Designing an antibody Fv against Mos transposase

The site on Mos transposase posed a problem of mixed chemistry. Its helices carried nonpolar side chains among charged ones, and a short loop exposed polar backbone groups. A binder, here an antibody Fv, had to cover this surface while compensating for the water it displaced.

Target sequence: MRYTEQFKKGMARAIVAKGMDYKELSEKVGIHADTLRRWTKQYRDEVAEDQSKRKNYSDDYKKSVVKEMLLEGVTYKEMARRTGVSAPTLSYWDDRYRYEVMDDLTKESRRKKKQRYIKEMRWHRYGSSAGRYE

Starting Fv: VH: QVQLVQSGAELKKPGASVKLSCKASGYNFLAYNLSWVKQATGQGLEWIGEINPLTGVTYYNEKFKGRATLTADKSTSTAYMELRSLRSEDSAVYFCARLRGGRSGSIWGTGTTVTVSS VL: DIQMTQSPSSLSASVGDRVTITCKASDHIDGFLAWYQQKPGQAPRLLISGASSLATGVPSRFSGSGTGKDYTLTISSLQPEDFATYYCQQYDDFPLTFGGGTKVEIK

Structure prediction before any mutation:
Amino acid sequence: MRYTEQFKKGMARAIVAKGMDYKELSEKVGIHADTLRRWTKQYRDEVAEDQSKRKNYSDDYKKSVVKEMLLEGVTYKEMARRTGVSAPTLSYWDDRYRYEVMDDLTKESRRKKKQRYIKEMRWHRYGSSAGRYE
Amino acid sequence: QVQLVQSGAELKKPGASVKLSCKASGYNFLAYNLSWVKQATGQGLEWIGEINPLTGVTYYNEKFKGRATLTADKSTSTAYMELRSLRSEDSAVYFCARLRGGRSGSIWGTGTTVTVSS
Amino acid sequence: DIQMTQSPSSLSASVGDRVTITCKASDHIDGFLAWYQQKPGQAPRLLISGASSLATGVPSRFSGSGTGKDYTLTISSLQPEDFATYYCQQYDDFPLTFGGGTKVEIK
Repeated sequence: MRYTEQFKKGMARAIVAKGMDYKELSEKVGIHADTLRRWTKQYRDEVAEDQSKRKNYSDDYKKSVVKEMLLEGVTYKEMARRTGVSAPTLSYWDDRYRYEVMDDLTKESRRKKKQRYIKEMRWHRYGSSAGRYE
Repeated sequence: QVQLVQSGAELKKPGASVKLSCKASGYNFLAYNLSWVKQATGQGLEWIGEINPLTGVTYYNEKFKGRATLTADKSTSTAYMELRSLRSEDSAVYFCARLRGGRSGSIWGTGTTVTVSS
Repeated sequence: DIQMTQSPSSLSASVGDRVTITCKASDHIDGFLAWYQQKPGQAPRLLISGASSLATGVPSRFSGSGTGKDYTLTISSLQPEDFATYYCQQYDDFPLTFGGGTKVEIK
């Protein structure tokens, strides 16, 4: 029997987004679990991305969640508890945004250090003589 | 080449402490938590805890809390585990490993054998 | 704590056999499960992450499946280099926990 790509994606969504067991889904739809596993692997990232869009999460929000996970080192399970976002979706966001968030953190730290250095140099060059007496 | 290179074998007496090192190379050390795992001879694997090398935040298995201390040195990309009040049952190979994060999967260190004998 | 019950603890098989190892979690782990191969004197080698994702450089005869609490590693046609001990590991929640291992021996 030939299955449409939309039907295959719908089966993957039942697993990925709705948390159904492969055996349970196999029994309900009459399709071998191995076939369902293959379709889920094929569509997992697309389904997680679609679920993210359906919940109307901004890129800034997704990055903020990934930043929090990175800085605190918590599990996806704990972050799911805090946010109400499913752990598979959080894993997808982590894979997508982690390097960008890490790069942003590095650039912000360097920018803050540079700004502090410039303020310190201005203070020593243009500020009062108070620094000489402290 | 992603690597986790660990310090050499240790021979200790009961009651002593040991500090093991794990030097990371070939990936961004600060971007991923680093775990420590115990394997006694002929036995399974037991997670000790992990550290966020960027922030220093740690998570411990309760079995080791109070005896194990995880630290990291950003400047040398090196993680450390100190295990205090050693007992004979602490004789094992100790691995550092990156067990969580990203699509890159796990990376395991070379292992350090610790022998605790009277 | 999430306990990982791995079975069998050991098995004997011949080259070419299909080998199946199971791992049951005491609570749902959302597919955050890895499979490792370990040979004596070596660190564990990652085979599968995310329950079903084959690691780079791992032969396609290895496959992983499962959801919720029940996970399976399959070796479709056992090779001489596959005689080793295999471990599952969950990374869904702290503490991270491993199965007890399955030693695969030559028959």

Residues were numbered sequentially along each chain, not by an antibody convention. Structures and outcomes were computed rather than measured, with each effect on binding judged from a model's assessment of the interface. Each step was made on the best design so far, called the baseline.

Step 1. Light-chain F32I ranked better and became the baseline. The phenylalanine had rested against target Y76, A87 and S91; isoleucine kept the first two and exchanged S91 for P88. Light-chain D30 also reached target P88, and heavy-chain L30 met target M102, although some heavy-chain hydrogen bonds disappeared. The smaller, branched side chain may have let the Fv settle differently.

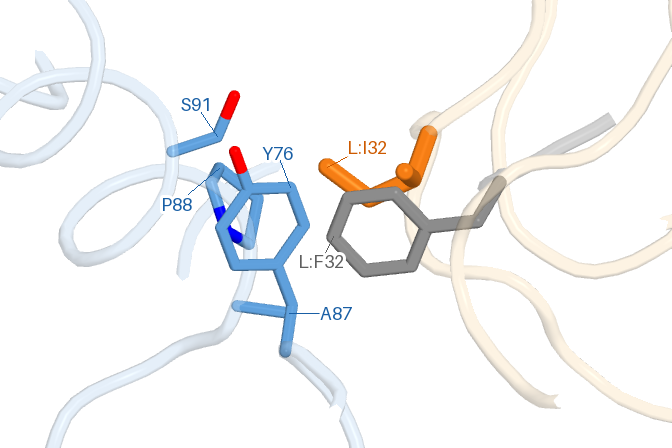
Light-chain F32I near target Y76, A87, P88 and S91, with the old side chain gray, the new one orange and target residues blue. These views use one predicted model apiece and draw its polar contacts as dashes; some don't hold up in repeat predictions, and the text doesn't count them.

Step 2. Heavy-chain R103K was predicted to be harmless but no help, and the baseline stood. Arginine had lain against target R96 and hydrogen-bonded to its backbone, whereas lysine only grazed target D95 and R96. That bond apparently contributed little.

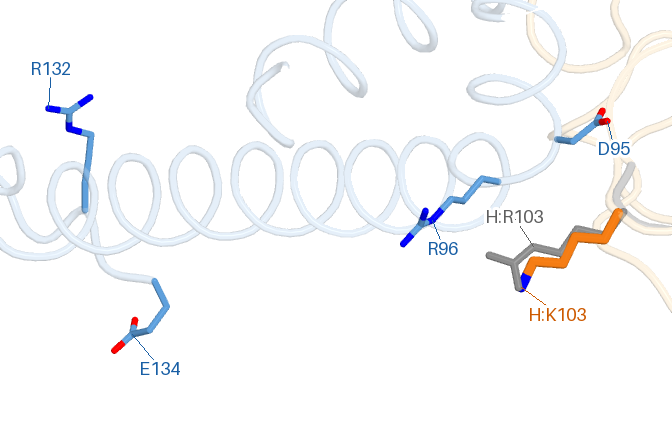
Heavy-chain R103K with target D95, R96, R132 and E134.

Step 3. Light-chain D30S and D93Q together left the ranking about the same and were not kept. Serine made only marginal contact with target P88, where aspartate had packed. Glutamine stayed against target K77 and hydrogen-bonded to it instead of target T75. Other light-chain polar contacts with K77 were lost, so gains and losses may have balanced.

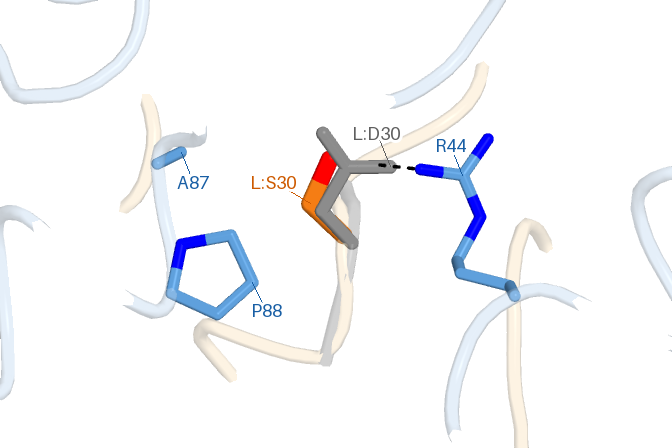
Light-chain D30S near target R44, A87 and P88, with the old binder laid onto the new pose.

Step 4. The pair light-chain I32W and D93G ranked far worse and was discarded. Isoleucine had fitted against target Y76, A87 and P88, while aspartate had hydrogen-bonded to target T75 and touched K77. The variant could not be placed reliably on the target. Tryptophan may have been too bulky, or glycine may have loosened its loop, but neither was tested alone.

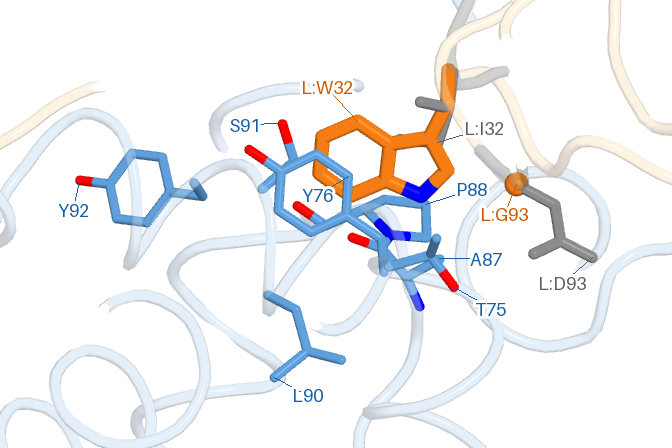
Light-chain I32W and D93G laid onto the earlier design's pose, near target T75, Y76, A87, P88 and S91.

Step 5. The calculation strongly disfavored heavy-chain R100L, so arginine stayed. In the baseline it had sat near target R98, a pairing of like charges, and with leucine no dependable binding geometry emerged. These contacts did not explain the loss. Arginine had, however, bonded to the backbone of target G73 and V74 in the starting design, which a leucine side chain could not do.

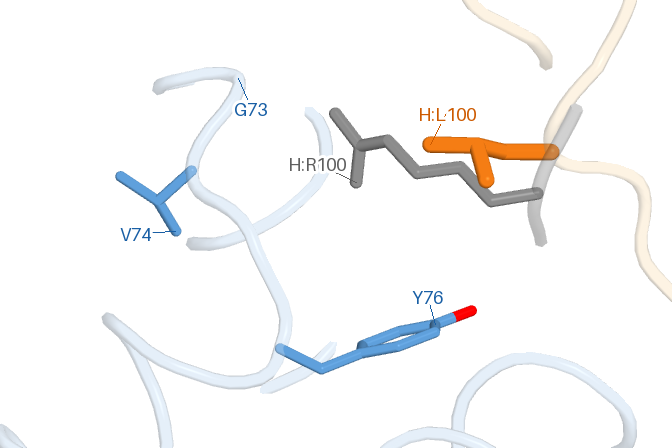
Heavy-chain R100L beside target G73, V74 and Y76.

Step 6. Heavy-chain A31L was predicted to be very harmful and was dropped. Alanine had touched target M102 while its backbone hydrogen-bonded to target R98. With leucine, the arrangement of the complex became uncertain. A backbone held so near the target plausibly left too little room for a side chain of that length.

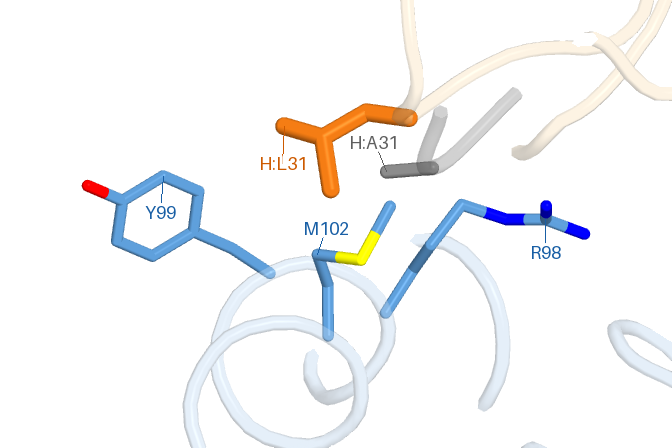
Heavy-chain A31L beside target R98, Y99 and M102.

Step 7. Light-chain D30Y made no real difference to the ranking, and aspartate was retained. The ring extended the contact from target P88 to A87, and light-chain D93 gained a salt bridge with target K77. Light-chain H28 and D92 lost hydrogen bonds to that lysine, perhaps cancelling the benefit.

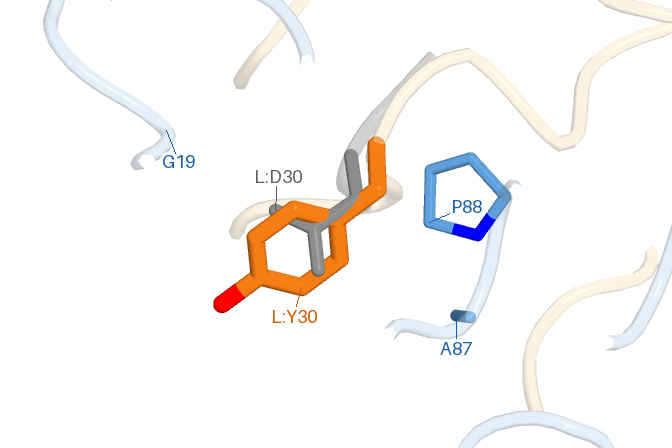
Light-chain D30Y with target G19, A87 and P88.

Step 8. Heavy-chain A31V and L54F together ranked far better, and both entered the baseline. Valine preserved the backbone hydrogen bond to target R98 and packed against R98 and Y99 as well as M102. At heavy-chain position 54, leucine had reached only target M102, whereas phenylalanine spanned L71, M102 and L105. Heavy-chain Y32 also settled against target Y99. Fuller burial of this nonpolar patch probably explained the gain, though the credit could not be divided. Valine, being shorter, seemingly fitted where leucine had not in step 6.

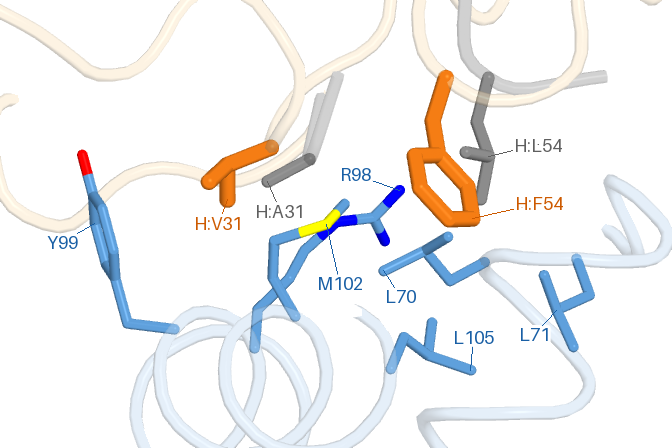
Heavy-chain A31V and L54F among target L70, L71, R98, Y99, M102 and L105.

Step 9. Light-chain D27E was neutral in the calculation and was not adopted. The longer glutamate formed a salt bridge with target K77, which aspartate had scarcely reached. Light-chain D92 lost its own bridge to K77, suggesting that one acid had merely displaced another.

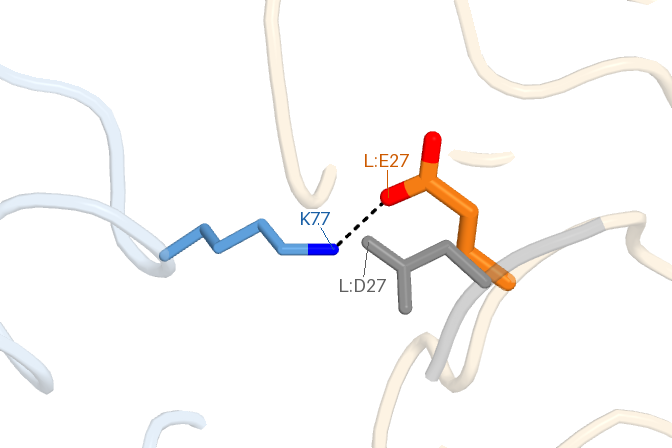
Light-chain D27E beside target K77.

Step 10. Heavy-chain N33Q was predicted to be helpful and was carried forward. Asparagine had only brushed target R98, and glutamine's contacts with target M69, G73 and R98 were similarly faint. The benefit may have been indirect: heavy-chain R100 regained hydrogen bonds to the backbone of target G73 and V74, although light-chain D92 lost its salt bridge with target K77.

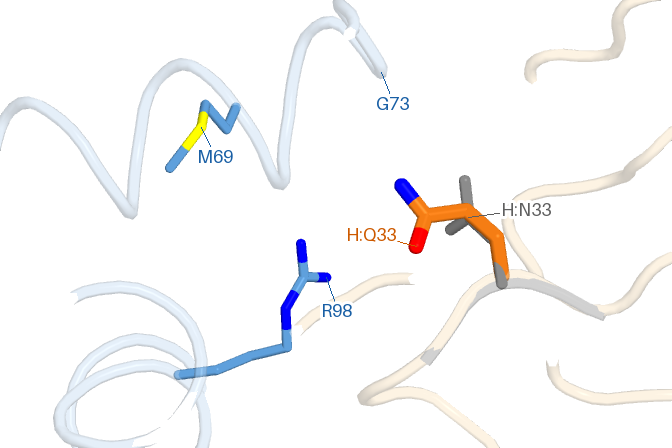
Heavy-chain N33Q near target M69, G73 and R98.

Step 11. Combining heavy-chain E50S and F54M was strongly disfavored, leaving the baseline unchanged. Methionine met target L71, M102 and L105, as phenylalanine had, while serine lost glutamate's slight contact with target G73. Heavy-chain R100 gave up its bonds to the target loop and lay near the like charge of target R98. Glutamate may have helped position that arginine, or flexible methionine may have filled the patch less well.

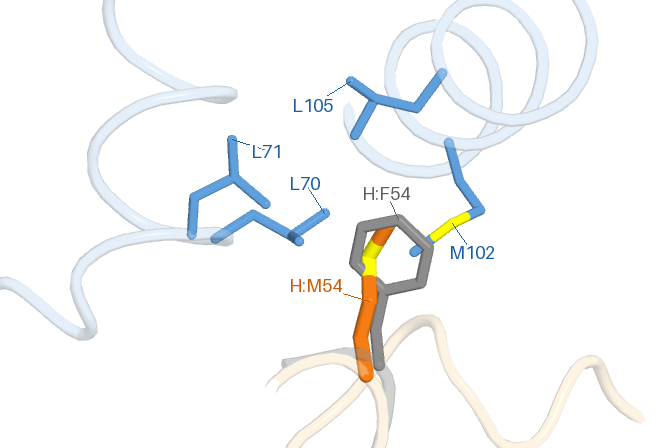
Heavy-chain F54M with target L70, L71, M102 and L105.

Step 12. With heavy-chain R103S and light-chain D30L, the design ranked far worse and was set aside. Serine kept the backbone hydrogen bond to target D95 but lost arginine's packing against target Y92 and D95. Leucine touched target P88, as aspartate had. Earlier tolerance at light-chain position 30 suggested that losing the long, basic side chain was the greater cost, but this step could not establish it.

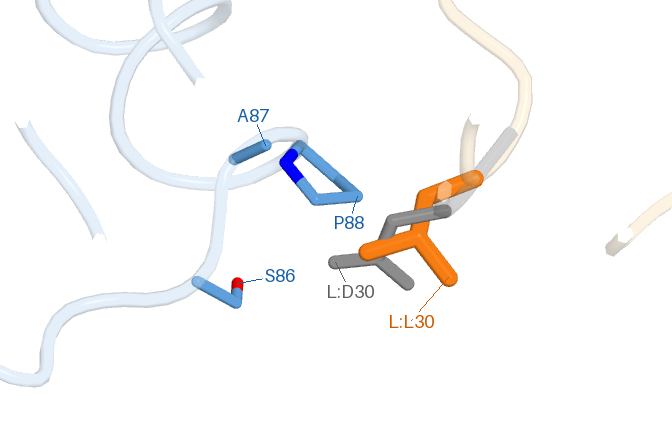
Light-chain D30L beside target S86, A87 and P88.

Step 13. Light-chain D93S and F94A were jointly predicted to be harmful, and neither was kept. Serine remained against target K77 but lacked aspartate's hydrogen bond to target T75. Alanine hardly reached T75, which the phenyl ring had covered, and heavy-chain Y32 parted from target Y99. New polar contacts elsewhere apparently did not make up for these losses.

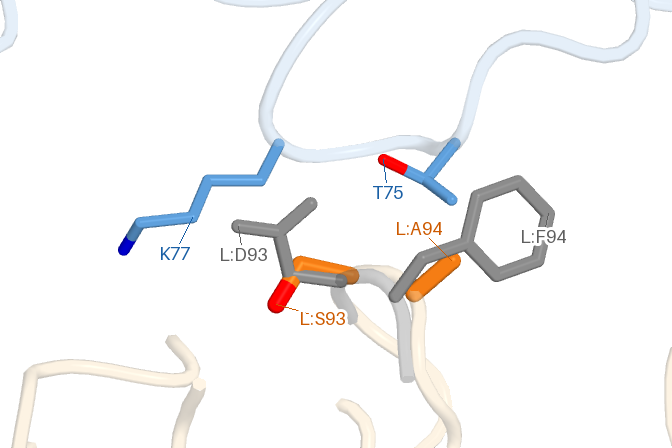
Light-chain D93S and F94A near target T75 and K77, with the old binder laid onto the new pose.

Step 14. Heavy-chain L30I with light-chain D92Y was favored by the calculation and became the baseline. Isoleucine preserved leucine's contact with target M102. Tyrosine gave up some of aspartate's hydrogen bonds but kept the backbone-to-backbone bond with target K77, and its packing extended to target Y76 and A87. Light-chain D30 also reached target A87, while light-chain D27 lost a salt bridge with target K77. The broader packing was a plausible cause, although neither replacement was isolated.

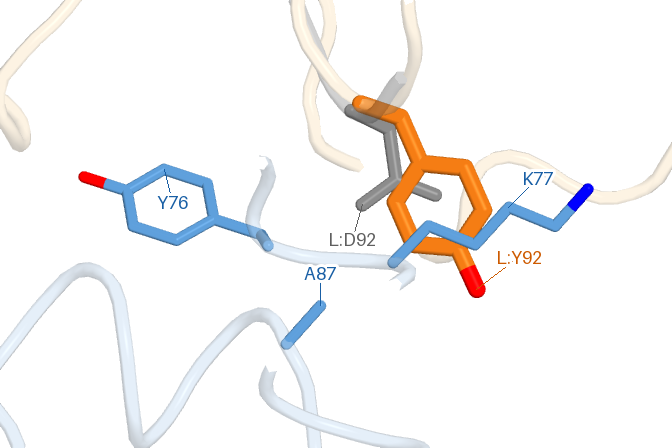
Light-chain D92Y near target Y76, K77 and A87, with the old binder laid onto the new pose.

Step 15. Light-chain S53R ranked about level with the baseline and was not adopted. Neither serine nor arginine made a consistent contact with the target, so the added charge presumably had little to act on.

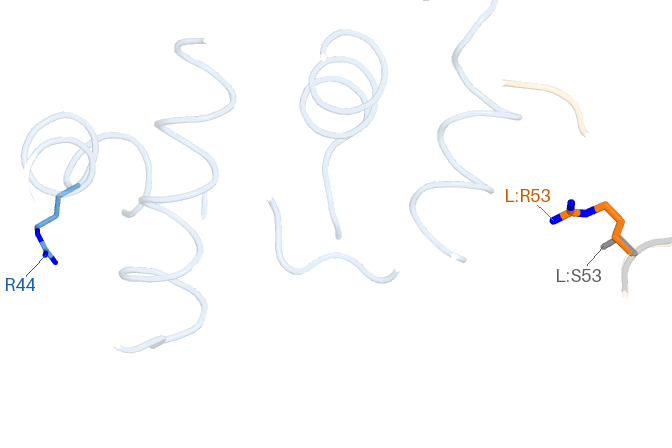
Light-chain S53R with target R44.

The best design was that of step 14, which ranked far better than the start and had a confidently predicted interface. It carried heavy-chain L30I, A31V, N33Q and L54F, and light-chain F32I and D92Y.

Final Fv: VH: QVQLVQSGAELKKPGASVKLSCKASGYNFIVYQLSWVKQATGQGLEWIGEINPFTGVTYYNEKFKGRATLTADKSTSTAYMELRSLRSEDSAVYFCARLRGGRSGSIWGTGTTVTVSS VL: DIQMTQSPSSLSASVGDRVTITCKASDHIDGILAWYQQKPGQAPRLLISGASSLATGVPSRFSGSGTGKDYTLTISSLQPEDFATYYCQQYYDFPLTFGGGTKVEIK

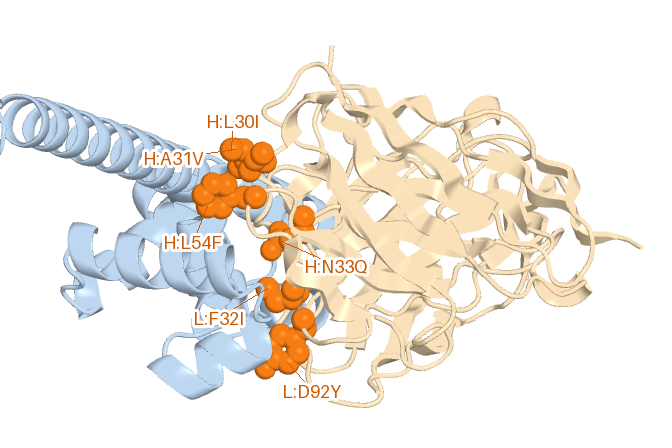
The final complex, with the target pale blue, the binder pale orange and side chains that differ from the start as orange spheres.

The predictions favored nonpolar side chains of suitable size on either side of a hydrogen-bonded loop. Heavy-chain I30, compact V31 and aromatic Y32 and F54 covered target L71, R98, Y99, M102 and L105. Branched light-chain I32 and aromatic Y92 covered target Y76 and A87, while light-chain D93 paired with target K77 and light-chain F94 lay against target T75. Between these regions, heavy-chain R100 donated hydrogen bonds to the backbone of target G73 and V74, perhaps aided by heavy-chain Q33. Either arginine or lysine suited heavy-chain position 103.

The calculation argued against leucine at heavy-chain position 31 or 100. On the weaker evidence of paired replacements, it also discouraged tryptophan at light-chain 32, very small residues at light-chain 93 and 94, serine at heavy-chain 50 or 103, and methionine at heavy-chain 54. Changes at light-chain 27, 30 and 53 brought no predicted gain.